Engineer: The target is a response regulator receiver domain protein from Leptospira interrogans, a member of a family that bacteria use in signalling. Its sequence is: MNFTNPSILIVDDEWLIAFNLQLSLQRLGYKIAGTARTADEALEMAERTNPDLILMDIRIEGELDGIQAAEKIQKKLDIPVIFMTAFADEETF
The starting design is a 93-residue minibinder: MRYLIISFGGETFKVEISDEDAERLLEIAEKVGDDDPAAAYALAGIIFAFLLRRFRKEGELDREEYREKLRSALERAIEDLEERAEEKKEAEQ

A model of the two together, with the target as the first chain:
């Protein structure tokens, strides 16, 4: 049940990347709760839509980056955040 | 070797993804029309995040036992996505 129909919030300030990712995930059966470009938009949308997962780019628009956005969101909501990088190096984390 | 980075429950998880699994995820993404590596990374992250949510609710496991269960579940999830991508490709014919 959870794998067949998870609701996903995408946080990325590159609209074309977010749109293409949304289409690919929808073709595989996932639901997209929405897309956000900043930490504040992501928090507001997460509170409103209560997604099962958040896909978070590390570099996003605004003062807070994706790591800080995840921290801010997770103070209020128990939602996993997946950081979208090209398979991160060990030194980054 | 590649890593997924997921933040959940006040912890950060680094999951190793083999080059073989990464290539399988890239093929899945290409079959649904997205040759961007970000799509493959997102698919891996979605699978792992759901597994983390499930295993966190099942109680505490030794970290080595936890990693072994996650690795096995990741393989099964990739196989499931390969089947979904194949079915989608056939439906377009």
């Amino acid at each position: 049940m959870n794998f067949t129909n998870p609701s996903i919030l995408i946080v990325d300030d590159e609209w074309l990347i977010a749109f293409n990712l949304q289409l690919s995930l929808q073709r595989l059966g996932y639901k997209i709760a929405g897309t956000a470009r900043t930490a504040d938009e992501a928090l507001e949308m997460a509170e409103r839509t209560n997604p099962d997962l958040i896909l978070m780019d590390i570099r996003i628009e605004g003062e807070l980056d994706g790591i800080q956005a995840a921290e801010k969101i997770q103070k209020k909501l128990d939602i996993p955040v997946i950081f979208m990088t090209a398979f991160a190096d060990e030194e980054t984390f | 070797m590649r890593y997924l980075i997921i933040s959940f429950g006040g912890e950060t998880f680094k999951v190793e993804i083999s080059d073989e699994d990464a290539e399988r995820l890239l093929e899945i993404a290409e079959k649904v029309g997205d040759d961007d590596p970000a799509a493959a990374y997102a698919l891996a992250g979605i699978i792992f995040a759901f597994l983390l949510r499930r295993f966190r609710k099942e109680g505490e496991l030794d970290r080595e036992e936890y990693r072994e269960k996650l690795r096995s579940a990741l393989e099964r999830a990739i196989e499931d996505l390969e089947e979904r991508a194949e079915e989608k490709k056939e439906a377009e014919q």
How does it sit on the target?

Analyst: Its first strand runs alongside the target. The backbones of the binder's Y3, I5 and S7 hydrogen-bond with those of the target's A88, F83 and V81, while F8 packs on D78, I79 and P80. The binder's second helix crosses a greasy patch: I46 reaches the target's I8, L25, Y30, L53 and L55, A49 sits against L53, P80 and I82, and Y41 rests near F83 and F87. At the polar edge, the binder's R53 pairs with the target's D52 and R56 with D78. The first helix covers the target's L28 through I28 and V32, and the third helix places R84, K88 and E92 near L28 and R27. Structures and outcomes alike are computed, so every change in binding here is a predicted one, not a measurement.

Engineer: Start with the first helix. Would the binder bind better or worse after I28T/K31W?

Analyst: Worse, by prediction, so the starting design remains the current lead. I28 packs on the target's L28, and T28 makes no steady contact there. W31 does gain something: it packs on the target's R27 and its backbone hydrogen-bonds to that residue, whereas K31 hardly meets it. Elsewhere, the backbone bond between the binder's Y3 and the target's A88 disappears. One likely reason is that threonine, smaller and more polar, is a poor replacement for isoleucine against a leucine, though the variant doesn't separate the two mutations.

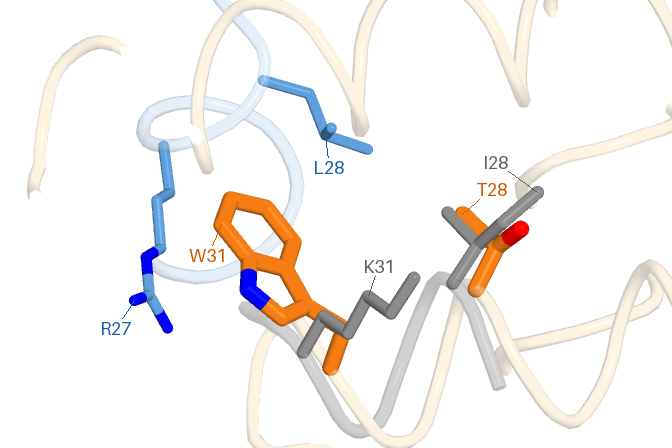
Close-up of I28T/K31W, with the old side chains gray, the new ones orange and the target's R27 and L28 blue. These views use one predicted model apiece and draw its polar contacts as dashes; a bond that most other predictions lack is treated as absent in the text.

Engineer: Is binding lost with I28M/R54W?

Analyst: Yes, predicted binding declines sharply, and the lead stays put. I28 covers the target's L28, while R54, on the second helix, has no steady partner. The model doesn't settle on a reliable position for either M28 or W54, so the contacts can't say which mutation does the damage, or how.

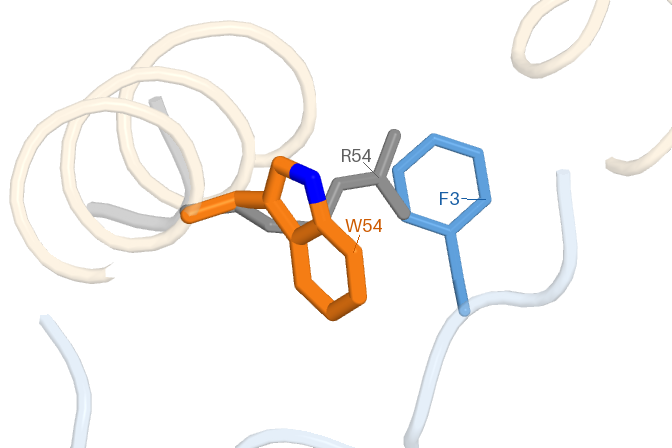
Close-up of R54W, with the target's F3 drawn.

Engineer: Does I17W/Y41M hurt the binder's binding?

Analyst: Yes, it is predicted to hurt binding, and the lead is unchanged. I17, on the second strand, packs on the target's F87, but W17 finds no steady contact. Y41, on the second helix, packs on the target's F83, M84, T85 and F87, and its side chain hydrogen-bonds to the backbone of F83. M41 keeps only M84. Methionine has no hydroxyl with which to replace that bond, which probably contributes, but the tryptophan may share the blame.

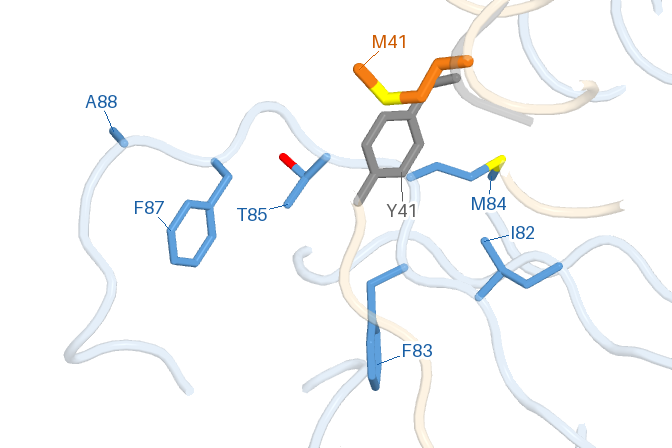
Close-up of Y41M, with the target's I82, F83, M84, T85, F87 and A88 drawn.

Engineer: If Y3K/I46V were made, would binding to the target suffer?

Analyst: No, it should hold steady, at about the level of the current lead, which is kept. K3 gives up the backbone bond with the target's A88 but forms a salt bridge with E90, a natural match of opposite charges. V46 still packs on the target's I8, Y30, L53 and L55, losing only L25. Perhaps the new salt bridge offsets the losses, or perhaps each change matters little; the pair can't tell us.

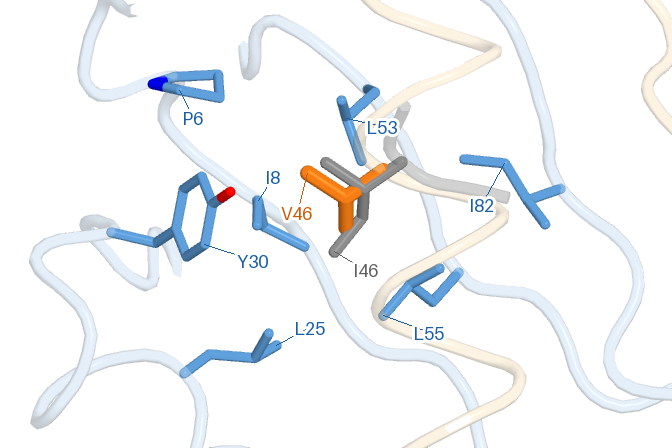
Close-up of I46V, with the target's P6, I8, L25, Y30, L53, L55 and I82 drawn.

Engineer: Does the M1S/K14Y variant enhance binding of the binder to the target?

Analyst: Yes, the prediction is that it enhances binding, so S1 and Y14 are carried forward in a new current lead. The contacts don't explain why. Residue 1 touches nothing steadily before or after. K14, on the second strand, only grazes the target's E90 and F93, and Y14 has no steady contact at all.

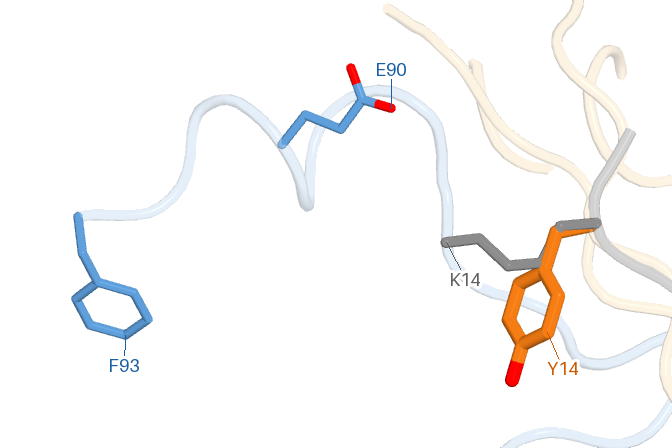
Close-up of K14Y, with the target's E90 and F93 drawn.

Engineer: On top of that lead, would the binder bind better or worse after S7A/A49I?

Analyst: Much worse, apparently, on the model's reckoning, so the lead stands. S7 bonds to the target's Q74 through both backbone and side chain, and packs on F83. A7 keeps only the backbone bond with V81, though the backbone of the binder's G9 picks up Q74. On the second helix, A49 packs on the target's L53, P80 and I82, and I49 loses all three. Isoleucine may simply be too bulky for that spot, but S7A changes alongside it.

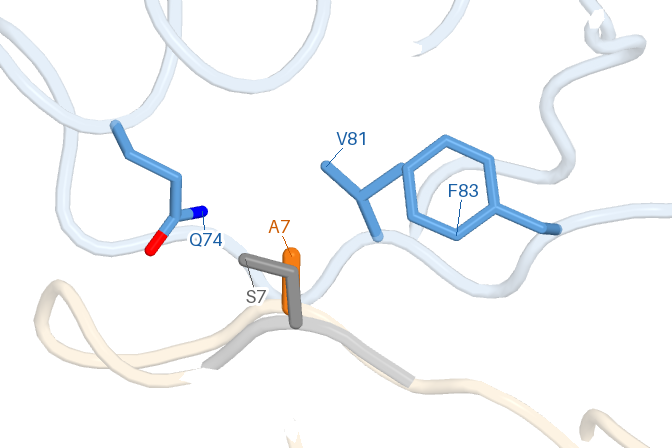
Close-up of S7A in the variant S7A/A49I, with the target's Q74, V81 and F83 drawn.

Engineer: Is binding lost with R2L/S7A?

Analyst: No, it's predicted to be preserved, at about the lead's level, and the lead is kept. L2 packs on the target's A88 instead of F87. A7 again loses its own bonds to Q74 while G9's backbone supplies one, and this time A7 still packs on F83 and keeps its backbone bond with V81. So S7A need not be costly, which shifts suspicion in the previous variant towards A49I.

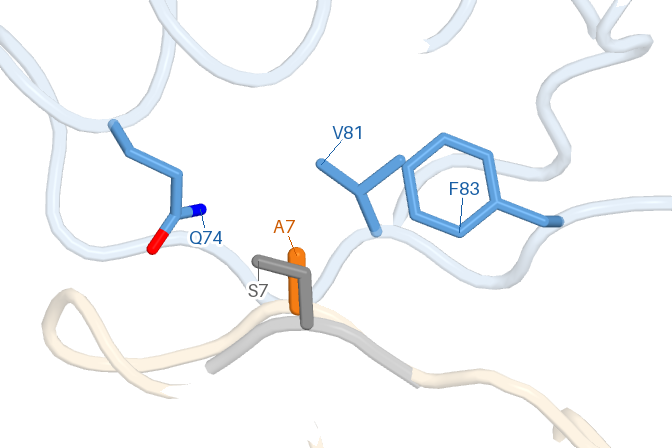
Close-up of S7A in the variant R2L/S7A, with the target's Q74, V81 and F83 drawn.

Engineer: Does I5P/R56K hurt the binder's binding?

Analyst: No, predicted binding is essentially unchanged, and the lead stays. P5 keeps both the backbone bond with the target's F83 and the packing on it. K56 loses the salt bridge that R56 makes with D78, despite carrying the same positive charge. The binder's R2, A22 and A40 all come to rest on the target's F93, which might make up for that loss.

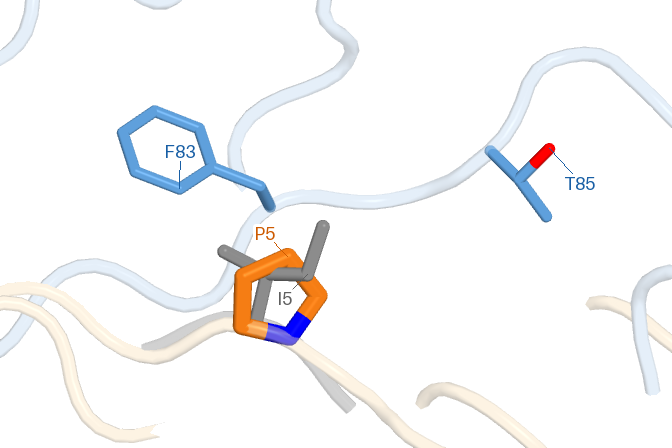
Close-up of I5P, with the target's F83 and T85 drawn.

Engineer: If K57A/A85S were made, would binding to the target suffer?

Analyst: No, the model expects it to hold steady, and the lead is unchanged. Residue 57, on the second helix, has no steady target contact as lysine or as alanine. Residue 85, on the third helix, only grazes the target's L28 either way. With so little contact at stake, a flat result is unsurprising.

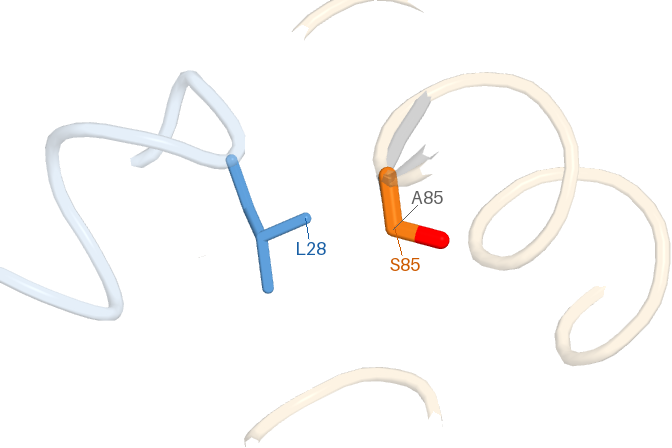
Close-up of A85S, with the target's L28 drawn.

Engineer: Does the F8M/R56K variant enhance binding of the binder to the target?

Analyst: No, it is predicted to reduce binding greatly, so the lead stays as it is. F8, on the first strand, packs on the target's D78, I79 and P80, whereas M8 keeps only P80. R56K again gives up the salt bridge with D78, but it came at no visible cost beside I5P. That makes F8M the likelier culprit, perhaps because methionine lacks the broad aromatic face of phenylalanine. Contacts from the binder's I28 and V32 to the target's L28 and R27 vanish too.

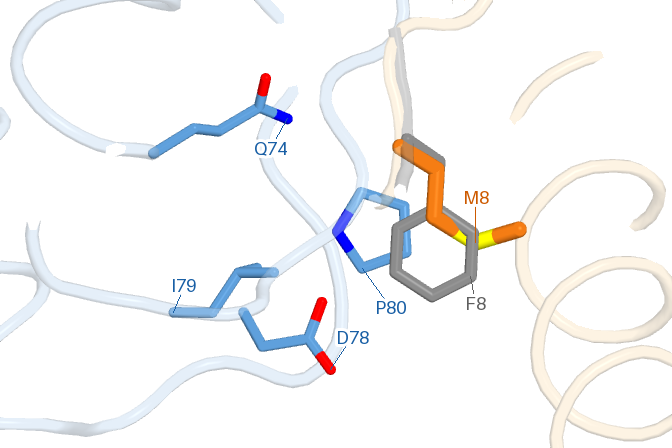
Close-up of F8M, with the target's Q74, D78, I79 and P80 drawn.

Engineer: Would the binder bind better or worse after P37A/L81A?

Analyst: Worse, as modelled, and the lead is kept. L81, on the third helix, packs on the target's Y30, and A81 has no steady contact. A37, on the second helix, actually rests on the target's F87 more firmly than P37 does. The loss at 81 is therefore the more natural explanation, since alanine is probably too small to cover the tyrosine, but the two mutations aren't tested apart.

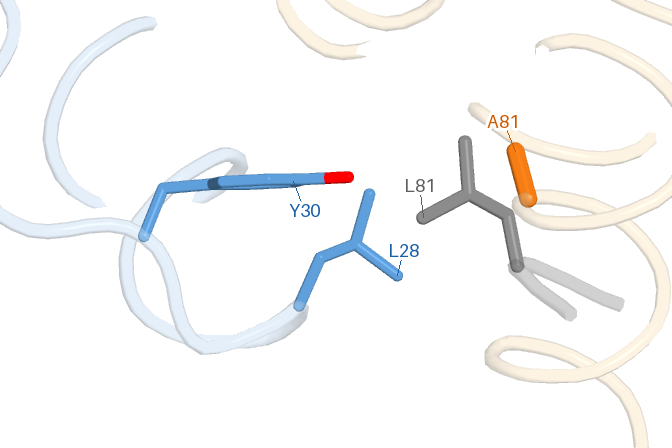
Close-up of L81A, with the target's L28 and Y30 drawn.

Engineer: Is binding lost with S7A/A38L?

Analyst: No, it's gained, according to the prediction, so A7 and L38 join S1 and Y14 in a new current lead. A38, on the second helix, has no steady contact, while L38 packs on the target's M84, one greasy side chain against another. A7 gives up its bonds to Q74, but the backbones of G9 and G10 both take them up, and the contacts with V81 and F83 remain. S7A looks neutral beside R2L, so A38L plausibly brings the gain, though it isn't tested alone.

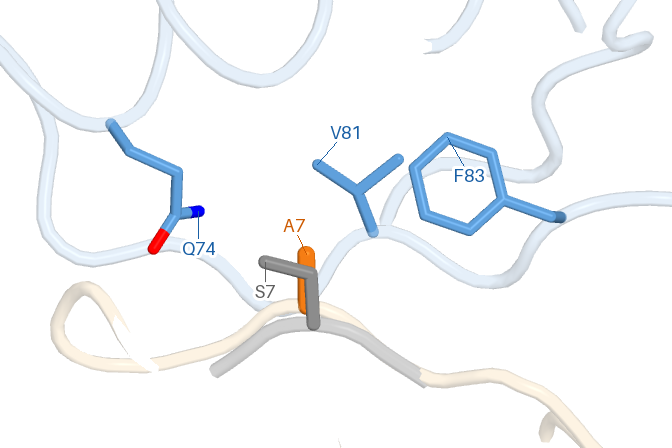
Close-up of S7A in the variant S7A/A38L, with the target's Q74, V81 and F83 drawn.

Engineer: With that as the lead, does A22L/A49P hurt the binder's binding?

Analyst: Yes, the model has it hurting binding badly, and the lead stands. L22, on the first helix, loses the contact A22 makes with the target's F87. P49 still packs on P80 and I82, so its own contacts don't explain the drop. Proline fits poorly within a helix, however, and may disturb its surroundings: Y41's bond to the backbone of F83 is lost, as is I28's contact with the target's L28.

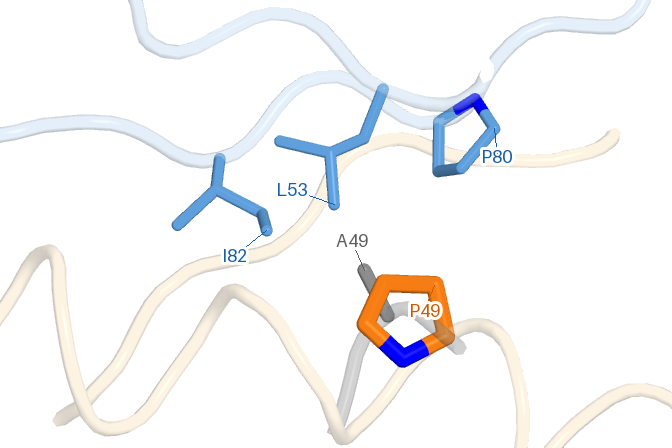
Close-up of A49P, with the target's L53, P80 and I82 drawn.

Engineer: If G45N/R53K were made, would binding to the target suffer?

Analyst: Yes, predicted binding would suffer heavily, and the lead is unchanged. In the lead, R53 packs on the target's M1, D52 and P80, forms a salt bridge with D52 and hydrogen-bonds to its backbone. K53 keeps only P80, so a positive charge alone doesn't seem to hold D52. N45 packs on the target's I82, which G45 barely reaches, and that added bulk could also be a problem.

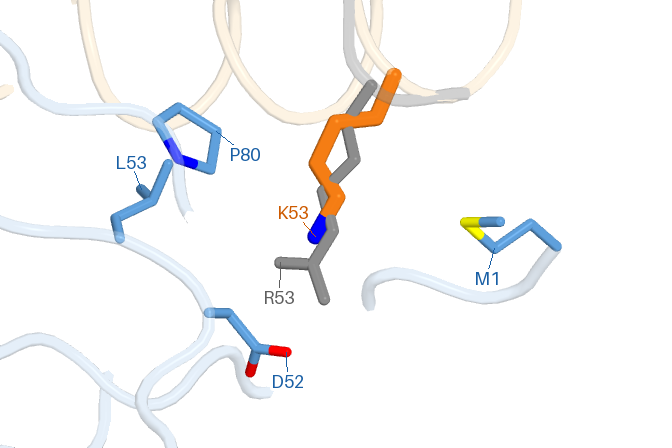
Close-up of R53K, with the target's M1, D52, L53 and P80 drawn.

Engineer: Does the F50G/R53P variant enhance binding of the binder to the target?

Analyst: No, it is expected to reduce binding, and the lead is kept. Both mutations strip side chains from the second helix. F50 packs on the target's F3, while G50 has no side chain to do so and only skims M1 and F3. P53 loses the salt bridge and hydrogen bond to D52, having no charge to offer. Either loss could account for the result.

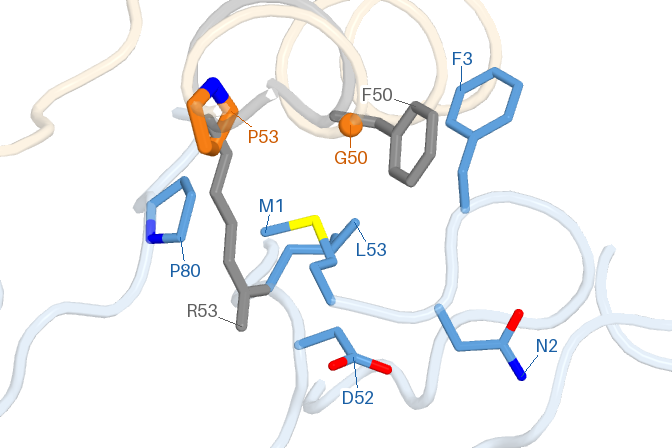
Close-up of F50G/R53P, with the target's M1, N2, F3, D52, L53 and P80 drawn.

Engineer: Would the binder bind better or worse after A7M/R53F?

Analyst: Worse, the model suggests, so the lead holds. M7 gains plenty, packing on the target's A70, E71 and Q74 as well as F83, and keeps the backbone bond with V81. F53 packs on M1 but loses D52 entirely. The likeliest reason is that an uncharged ring can't replace arginine's salt bridge, although Y41's bond to the backbone of F83 disappears as well.

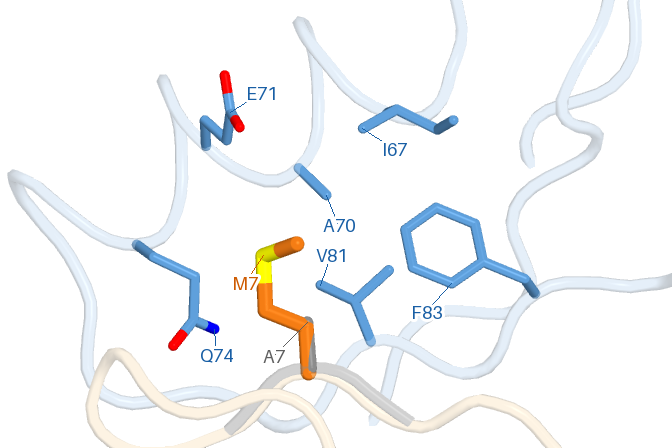
Close-up of A7M, with the target's I67, A70, E71, Q74, V81 and F83 drawn.

Engineer: Is binding lost with I5A/A39L?

Analyst: No, it's preserved in the prediction, about level with the lead, which stays. A5 no longer packs on the target's F83 and F93, but its backbone bond with F83 survives. L39, on the second helix, newly packs on the target's S24 and L25, while the binder's V32 and D34 lose their packing on S24. Gains and losses may roughly cancel.

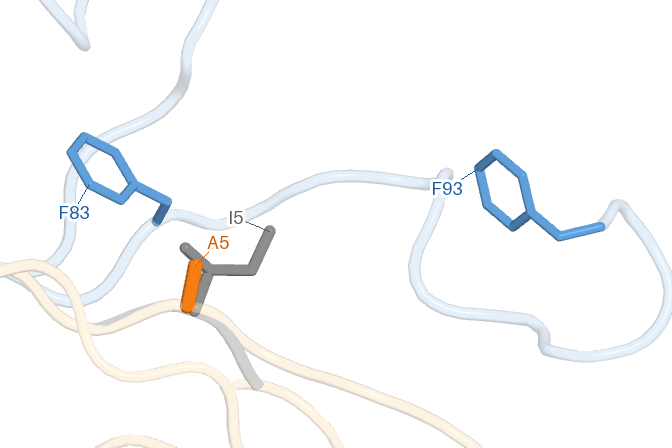
Close-up of I5A, with the target's F83 and F93 drawn.

Engineer: Does I46L/A85E hurt the binder's binding?

Analyst: Yes, severely, if the prediction holds, and the lead remains. L46 drops the target's L25 and L55 and picks up P6. Leucine is as large and greasy as isoleucine but branches differently, so it may fill the pocket less well. E85 loses even the glancing contact with the target's L28, and a charge is unlikely to be welcome beside a leucine. The variant doesn't separate the two.

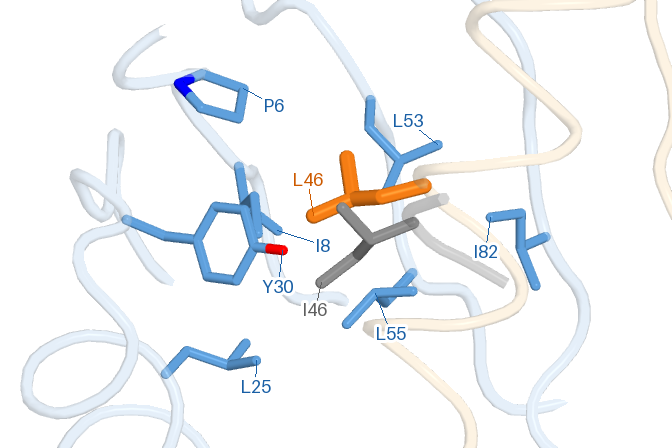
Close-up of I46L, with the target's P6, I8, L25, Y30, L53, L55 and I82 drawn.

Engineer: So which design comes out on top?

Analyst: The one carrying M1S, K14Y, S7A and A38L, predicted to bind far better than the start: SRYLIIAFGGETFYVEISDEDAERLLEIAEKVGDDDPLAAYALAGIIFAFLLRRFRKEGELDREEYREKLRSALERAIEDLEERAEEKKEAEQ

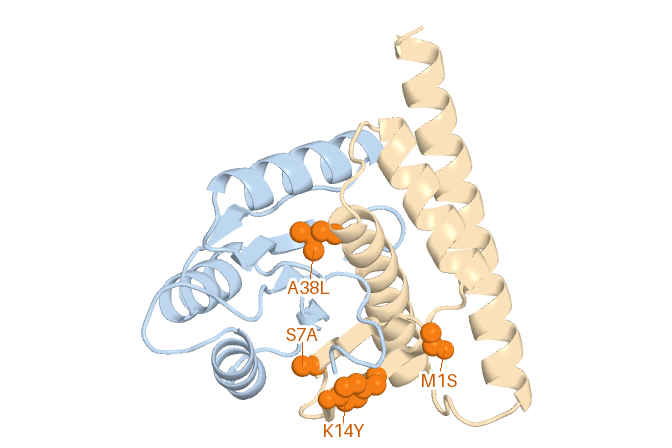
The whole final complex, with the target pale blue, the binder pale orange and the side chains that differ from the start shown as orange spheres.

Engineer: What does this target want from a binder?

Analyst: The predictions favor a greasy second helix with one well-placed charge. Position 46 wants isoleucine in the pocket formed by the target's I8, L25, Y30, L53 and L55; valine seems tolerable, leucine risky. Position 49 wants to stay alanine, since isoleucine and proline both come with large losses. Position 53 wants arginine for the target's D52: lysine, proline and phenylalanine all appear in weaker variants. Leucine at 38 looks useful against M84, and tyrosine at 41 and phenylalanine at 50 look worth keeping.

On the first strand, phenylalanine at 8 suits the target's D78, I79 and P80. Position 5 is forgiving, provided its backbone still bonds with F83, and alanine serves at 7 while nearby glycine backbones hold Q74. On the other helices, keep isoleucine at 28 for the target's L28 and leucine at 81 for Y30.

What to avoid is trimming or swapping those greasy anchors, crowding position 49, or giving up the partner of D52. Most of these mutations were tried in pairs, so the lessons at 28, 38, 41, 50 and 81 are leanings rather than proof, and the gain from M1S/K14Y remains unexplained by contacts.